# Substitutions in an antibody against a *Tieghemiomyces parasiticus* protein

The target was the ribosomal protein/NADH dehydrogenase domain-containing protein of *Tieghemiomyces parasiticus*.

Target sequence: MSLPLRVQKVVKNLITGPGAVALPKRVAEIAVQFPKKGGNITAKQFAETIVPRLQFSNPQVHFSVGRLGTGWDEGINVVFDDATQANIPVGDGNLEEVYKNFTEAVAEGPAPST

Starting antibody Fv, numbered sequentially along each chain: VH: DVQLQESGPSLVKPSQTLSLTCSVTGDFIFYNYWSWIRKFPGNRLEYMGYVGFFFMTYYNPSLKSRISITRDTSKNQYYLDLNSVTTEDTATYYCANLPRGYWGQGTLVTVSA VL: DIVLTQSPATLSVTPGNSVSLSCRASQSISARLHWYQQKSHESPRLLIKYAKLLESGIPSRFRGRGRGTRFRLSINSVETEDFGMYFCQQSYSQPYTFGGGTKLEIK

Every statement about binding came from a prediction, with structures and outcomes alike computed rather than measured.

## Design 1: heavy-chain Y31W and F53L, light-chain K52R

Heavy-chain Tyr31 touched target Phe34 and Val65 and hydrogen-bonded to Glu48, while heavy-chain Phe53 covered the target's helical Val51, Pro52 and Gln55. Light-chain Lys52 met target Ala83.

The substitutions were predicted to be advantageous and became the running best. The tryptophan packed against target Ala47, Glu48 and Val65 and bonded to the Ala47 backbone, the leucine kept Pro52, and the arginine kept Ala83. The larger indole may have filled its site better, although its contribution was not isolated.

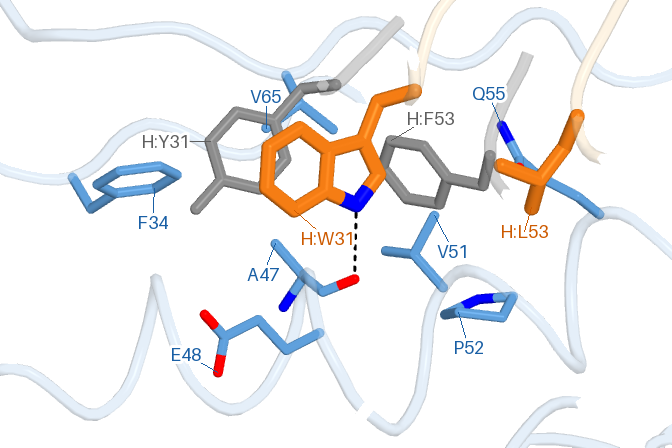
Heavy-chain Y31W and F53L near target Ala47, Glu48 and Pro52, with old side chains gray, new ones orange and target residues blue. Here and below, any dashes link polar atoms that lie close in one sampled model; the discussion ignores those that don't recur across predictions.

## Design 2: heavy-chain F54I, light-chain S56N

Heavy-chain Phe54 lay against target Leu14 and Pro52, and light-chain Ser56 grazed target Gly71.

Expected to enhance affinity, this pair was carried forward. The isoleucine contacted target Val11 and Leu14, and the asparagine settled against Thr70 and Gly71. Either the aliphatic packing or the fuller loop contact could have helped.

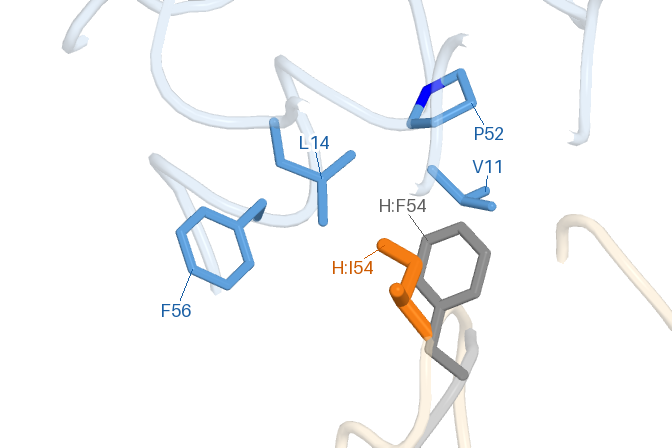
Heavy-chain F54I near target Val11, Leu14 and Pro52.

## Design 3: heavy-chain L53V, light-chain N56D

In the running best, heavy-chain Leu53 touched target Pro52 and Gln55, and light-chain Asn56 touched target Thr70 and Gly71.

The changes were predicted to be damaging. The shorter valine reached only Gln55, and the aspartate left the loop, so lost packing was a likely cause.

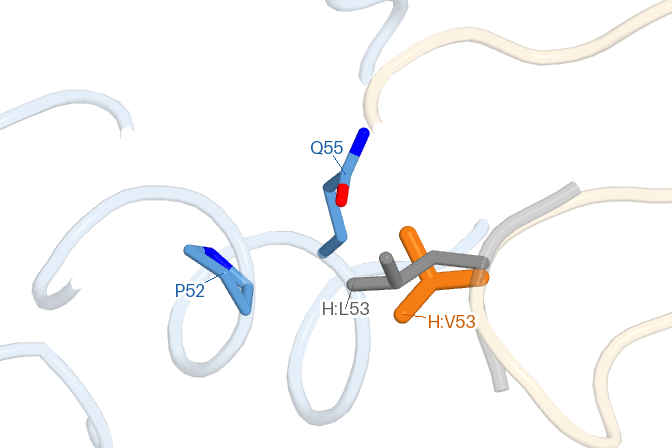
Heavy-chain L53V beside target Pro52 and Gln55.

## Design 4: heavy-chain F28Y, light-chain Y92S

Heavy-chain Phe28 rested on target Met1 and Leu3, whereas light-chain Tyr92 had no lasting partner.

The pair was predicted to be tolerated, with about the same affinity, and was not adopted. Neither new residue engaged the target consistently, suggesting that the phenylalanine's contacts were dispensable.

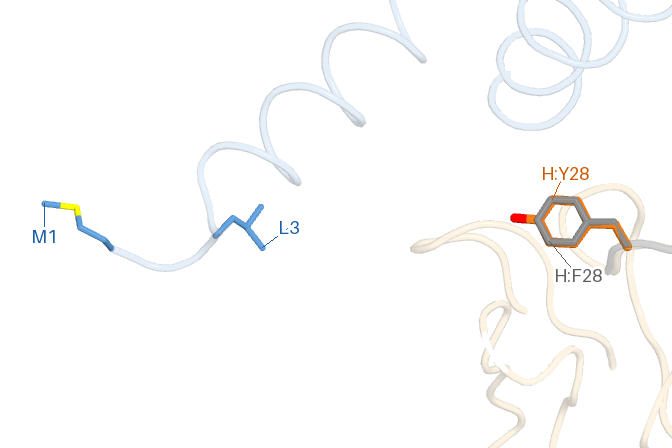
Heavy-chain F28Y with target Met1 and Leu3.

## Design 5: heavy-chain Y33I and R100Y, light-chain A31L

Heavy-chain Tyr33 touched target Gln55, and heavy-chain Arg100 met target Ser64 and bonded to the Val65 backbone. Light-chain Ala31 shared a backbone hydrogen bond with target Asp81 and touched Asp82.

These substitutions were expected to reduce affinity sharply. No reliable binding arrangement emerged, so contacts could not explain why.

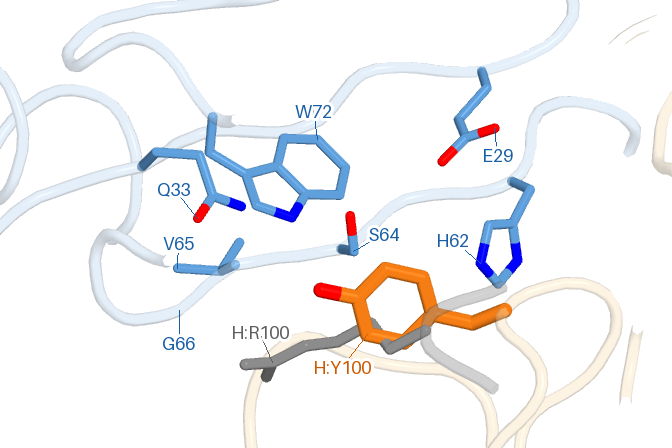
Heavy-chain R100Y with target Ser64, Val65 and Trp72.

## Design 6: heavy-chain F30Y, light-chain R32S and Y96N

Heavy-chain Phe30 packed against target Leu3, Val7 and Val11. Light-chain Arg32 formed a salt bridge with target Asp81 and bonded to the backbones of Lys25, Val27 and Gln60. Light-chain Tyr96 hydrogen-bonded to target His62.

The combination was predicted to be highly damaging. The serine only brushed Asp81, and the other replacements disengaged. Serine was probably too short for the arginine's network, while tyrosine's hydroxyl may have suited the nonpolar patch poorly.

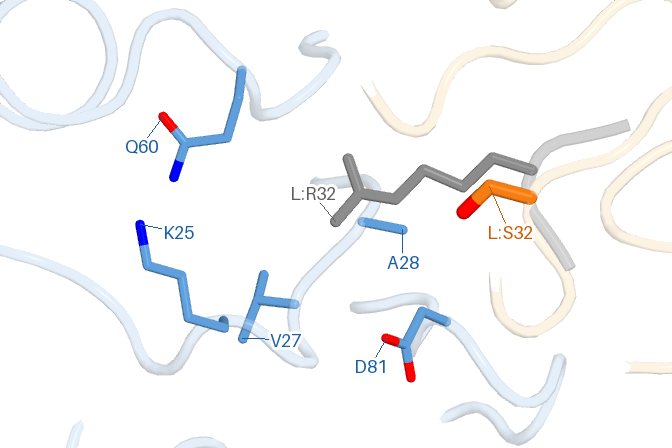
Light-chain R32S with target Lys25, Val27, Gln60 and Asp81.

## Design 7: heavy-chain F30G, W31S and P99T

Heavy-chain Phe30 covered the patch around target Val7, heavy-chain Trp31 met target Ala47, Glu48 and Val65, and heavy-chain Pro99 touched target His62.

This set was expected to reduce affinity greatly. The antibody could not be placed with confidence, though removing so much aromatic surface was a plausible cause.

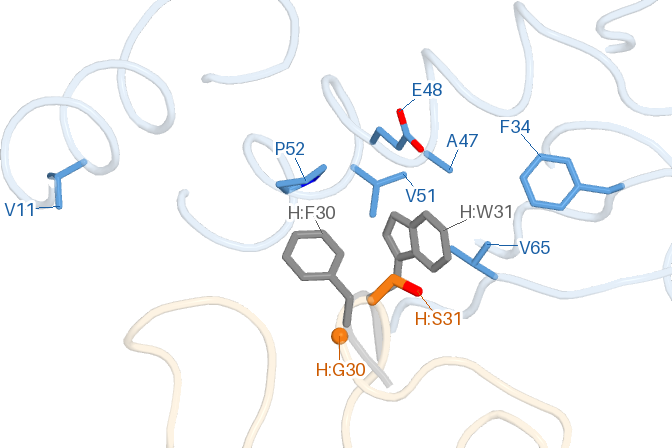
Heavy-chain W31S and F30G with target Val11, Ala47, Glu48 and Val65.

## Design 8: heavy-chain L53V, light-chain N56T and Y96L

Heavy-chain Leu53 contacted target Pro52 and Gln55. Light-chain Asn56 and Tyr96 met the target's Thr70–Gly71 loop and His62, respectively.

Together, the changes were predicted to be damaging. The threonine held the loop and bonded to the Gly71 backbone, but the valine lost Pro52 and the new leucine missed His62. Those losses probably outweighed the added bond.

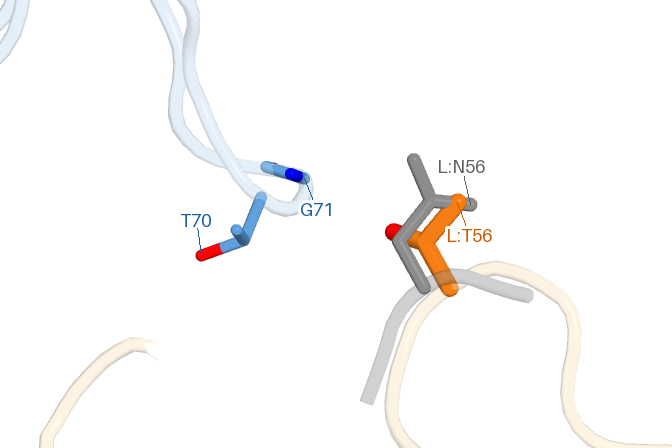
Light-chain N56T beside target Thr70 and Gly71.

## Design 9: heavy-chain R100Q, light-chain S30G

Heavy-chain Arg100 engaged target Ser64 and the Val65 backbone, and light-chain Ser30 leaned on target Asp81.

The pair was expected to reduce affinity. Glutamine preserved the arginine's contacts, while glycine scarcely reached Asp81. Weaker packing or the missing positive charge may have mattered, but the contacts gave no clear answer.

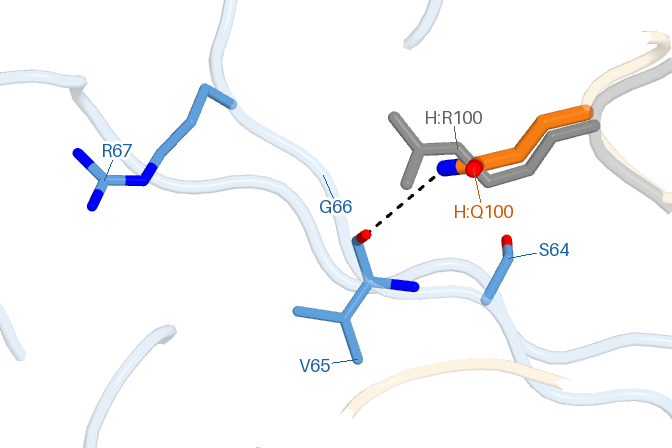
Heavy-chain R100Q beside target Ser64 and Val65.

## Design 10: heavy-chain W31Y and L53F

These substitutions restored starting residues. Heavy-chain Trp31 had engaged target Ala47, Glu48 and Val65, and heavy-chain Leu53 had touched target Pro52 and Gln55.

Reverting was predicted to be damaging. The tyrosine bonded to Glu48 but lost Ala47, and the phenylalanine kept only Pro52. Neighboring heavy-chain Phe30 also lost target Leu3 and Val7. Because light-chain Arg52 remained, the comparison supported the tryptophan and leucine as a pair.

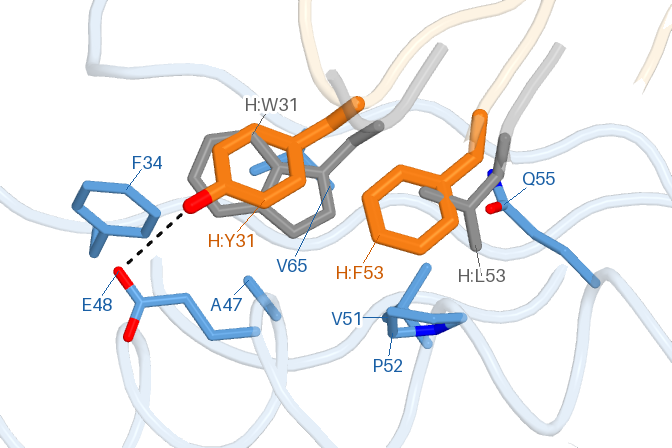
Heavy-chain W31Y and L53F near target Ala47, Glu48 and Pro52.

## Design 11: heavy-chain D27N and Y33V, light-chain L53G

Heavy-chain Asp27 skimmed target Val65 and Gly66, heavy-chain Tyr33 met target Gln55, and light-chain Leu53 lay on target Gln85.

In the prediction, this set was severely damaging. All the replacements made only glancing contact. The smaller valine and glycine probably left gaps under both antibody chains.

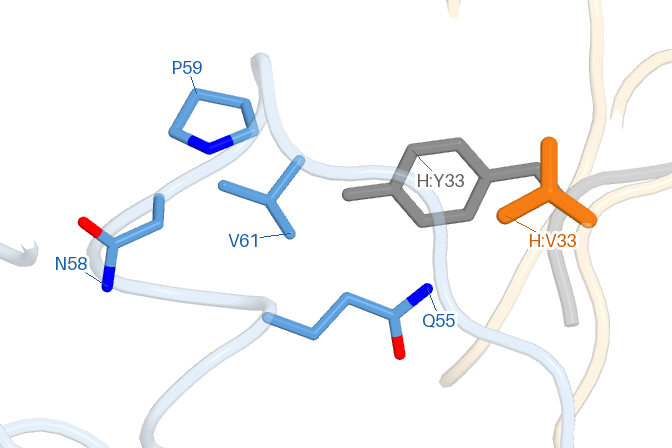
Heavy-chain Y33V with target Gln55, Asn58 and Pro59.

## Design 12: heavy-chain I54M, light-chain Y50F

Heavy-chain Ile54 touched target Val11 and Leu14. Light-chain Tyr50 covered target Ala28, Glu29, Val79 and Ala83, hydrogen-bonding to Glu29.

The changes were expected to reduce affinity. Both replacements kept their packing partners, but phenylalanine lacked the hydroxyl for the Glu29 bond. That was a likely cost, although the methionine could also have contributed.

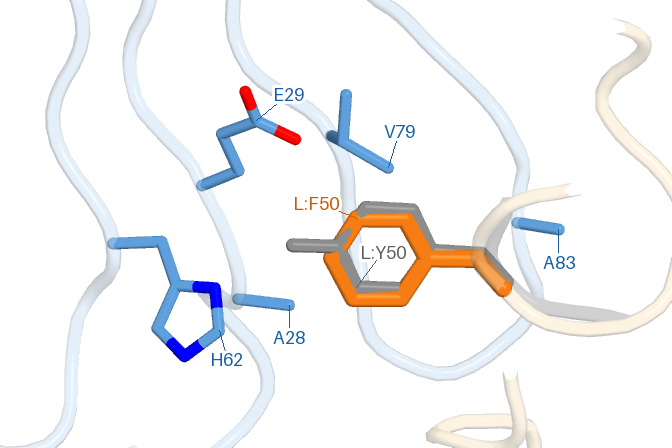
Light-chain Y50F with target Ala28, Glu29, Val79 and Ala83.

## Design 13: heavy-chain P99K and R100N, light-chain Y50N

All the old residues faced target strands: the heavy-chain proline at His62, the heavy-chain arginine at Ser64 and Val65, and the light-chain tyrosine around Glu29.

Replacing them was predicted to be strongly damaging. With no dependable model of the complex, disrupted strand contacts remained only a guess.

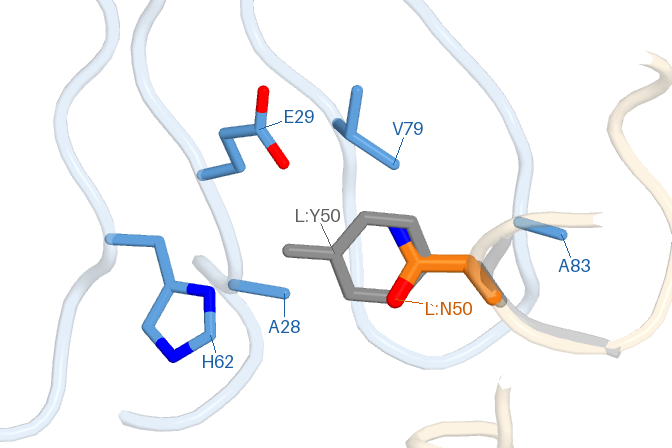
Light-chain Y50N, overlaid on the earlier design's pose, with target Ala28, Glu29 and Val79.

## Design 14: heavy-chain N32E and Y33T

Heavy-chain Asn32 bonded to the backbone of target Val65, and heavy-chain Tyr33 rested on target Gln55.

This pair was expected to reduce affinity markedly. The glutamate kept the bond and added target Ser64, but the threonine found no stable partner. Lost Gln55 packing or a charge against the strand may have been responsible.

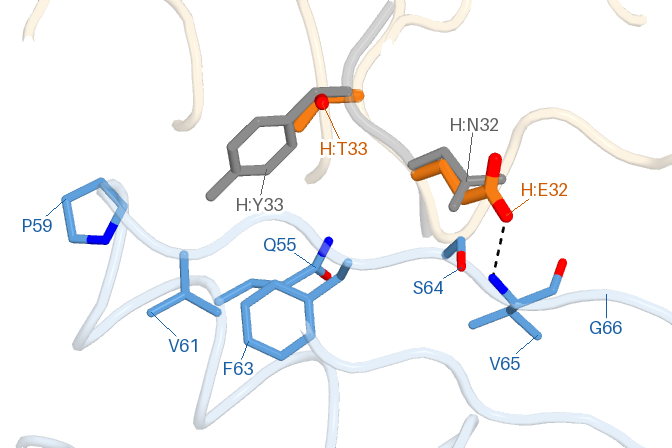
Heavy-chain N32E and Y33T with target Gln55, Ser64 and Val65.

## Design 15: heavy-chain Y33E and G52N, light-chain Y92S

Heavy-chain Tyr33 touched target Gln55, while heavy-chain Gly52 and light-chain Tyr92 had no regular contacts.

The combination was predicted to be advantageous and became the running best. The glutamate only grazed target His62 and Phe63, and the serine stayed free, but the asparagine now packed against Gln55. Heavy-chain Ile54 traded target Val11 for Pro52, Gln55 and Phe56.

Light-chain Y92S had appeared in a neutral design, so the heavy-chain pair seemed the likelier cause. The asparagine may have taken over the tyrosine's role, a compensation missing from earlier designs that removed it.

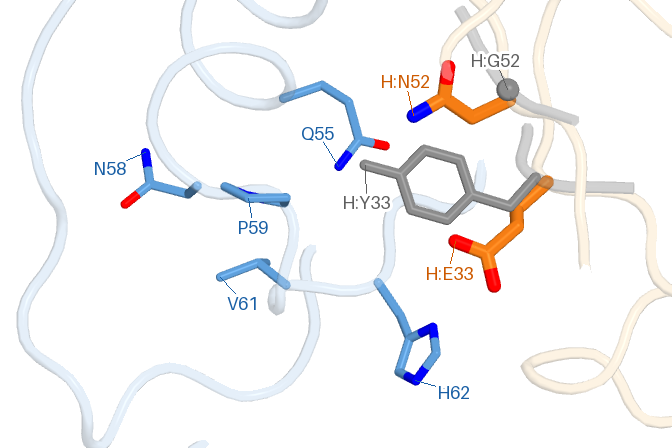
Heavy-chain Y33E and G52N with target Gln55, Pro59 and His62.

## Design 16: heavy-chain L53G, light-chain S30R and L53S

Heavy-chain Leu53 covered target Pro52 and Gln55, light-chain Ser30 met target Asp81, and light-chain Leu53 touched target Ala83 and Gln85.

The substitutions were expected to reduce affinity steeply. The arginine gained a salt bridge to Asp81, but the glycine disengaged and the serine barely reached Ala83. The new charge pair apparently could not replace the leucines' packing.

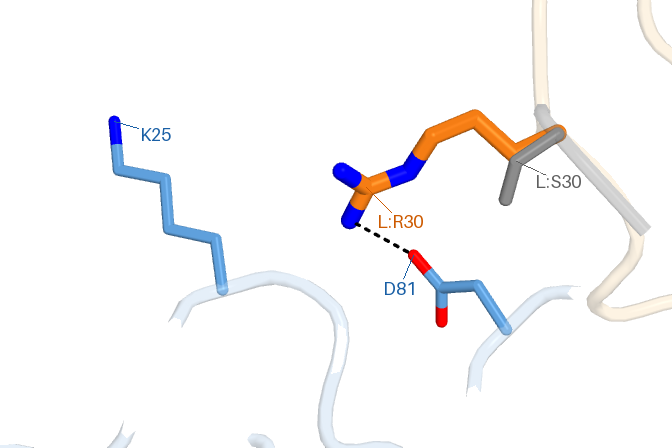
Light-chain S30R with target Lys25 and Asp81.

## Design 17: heavy-chain N52S, L53S and F55L

Heavy-chain Asn52 and Leu53 shared target Gln55, with the leucine also on Pro52. Heavy-chain Phe55 touched target Met1 and Leu3.

These changes were predicted to be damaging. Heavy-chain Ser53 hydrogen-bonded to target Gln55, but the other replacements lost contact, and heavy-chain Phe30 left target Leu3 and Val7. Again, added polar bonding seemed insufficient to offset lost packing.

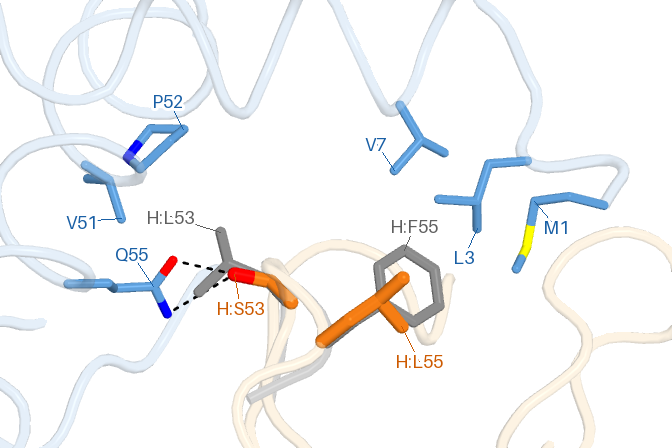
Heavy-chain L53S and F55L with target Met1, Leu3, Pro52 and Gln55.

## The final design

Design 15 was the overall best, predicted to bind far better than the starting antibody. It carried heavy-chain Y31W, Y33E, G52N, F53L and F54I, and light-chain K52R, S56N and Y92S.

Final sequence: VH: DVQLQESGPSLVKPSQTLSLTCSVTGDFIFWNEWSWIRKFPGNRLEYMGYVNLIFMTYYNPSLKSRISITRDTSKNQYYLDLNSVTTEDTATYYCANLPRGYWGQGTLVTVSA VL: DIVLTQSPATLSVTPGNSVSLSCRASQSISARLHWYQQKSHESPRLLIKYARLLENGIPSRFRGRGRGTRFRLSINSVETEDFGMYFCQQSSSQPYTFGGGTKLEIK

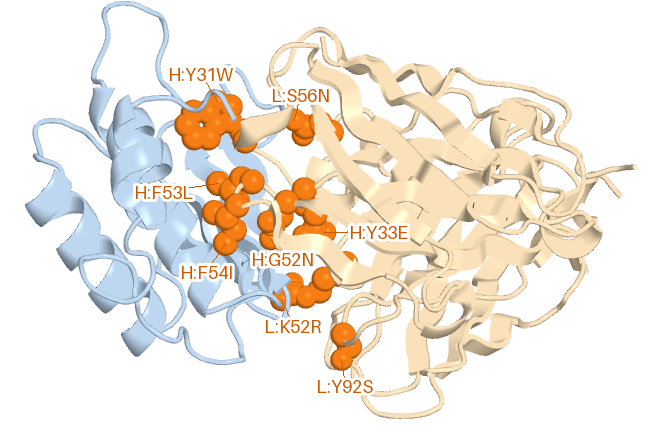
The final complex, with the target pale blue, the antibody pale orange and side chains that differ from the start as orange spheres.

## What the predictions favored

Because substitutions came in groups, preferences at single positions remained inferences. On the heavy chain, the predictions favored aromatic Phe30 and Phe55 against the target's N-terminal region, and Trp31 against target Ala47, Glu48 and Val65. Heavy-chain Asn52 and aliphatic Leu53 and Ile54 suited the target helix around Gln55, while heavy-chain Asn32, Pro99 and Arg100 held the target's His62–Val65 strand.

On the light chain, they favored positively charged Arg32 opposite target Asp81, hydrogen-bonding Tyr50 and Tyr96 opposite target Glu29 and His62, and nonpolar Leu53 against target Ala83 and Gln85. A neutral polar side chain at light-chain position 56 kept contact with target Thr70, whereas aspartate did not.

The predictions argued against shrinking either chain's Leu53, stripping the light chain's hydrogen-bonding groups from the interface, or removing heavy-chain Tyr33 without new packing on target Gln55. Designs that gained a polar bond while giving up hydrophobic packing were generally expected to lose affinity.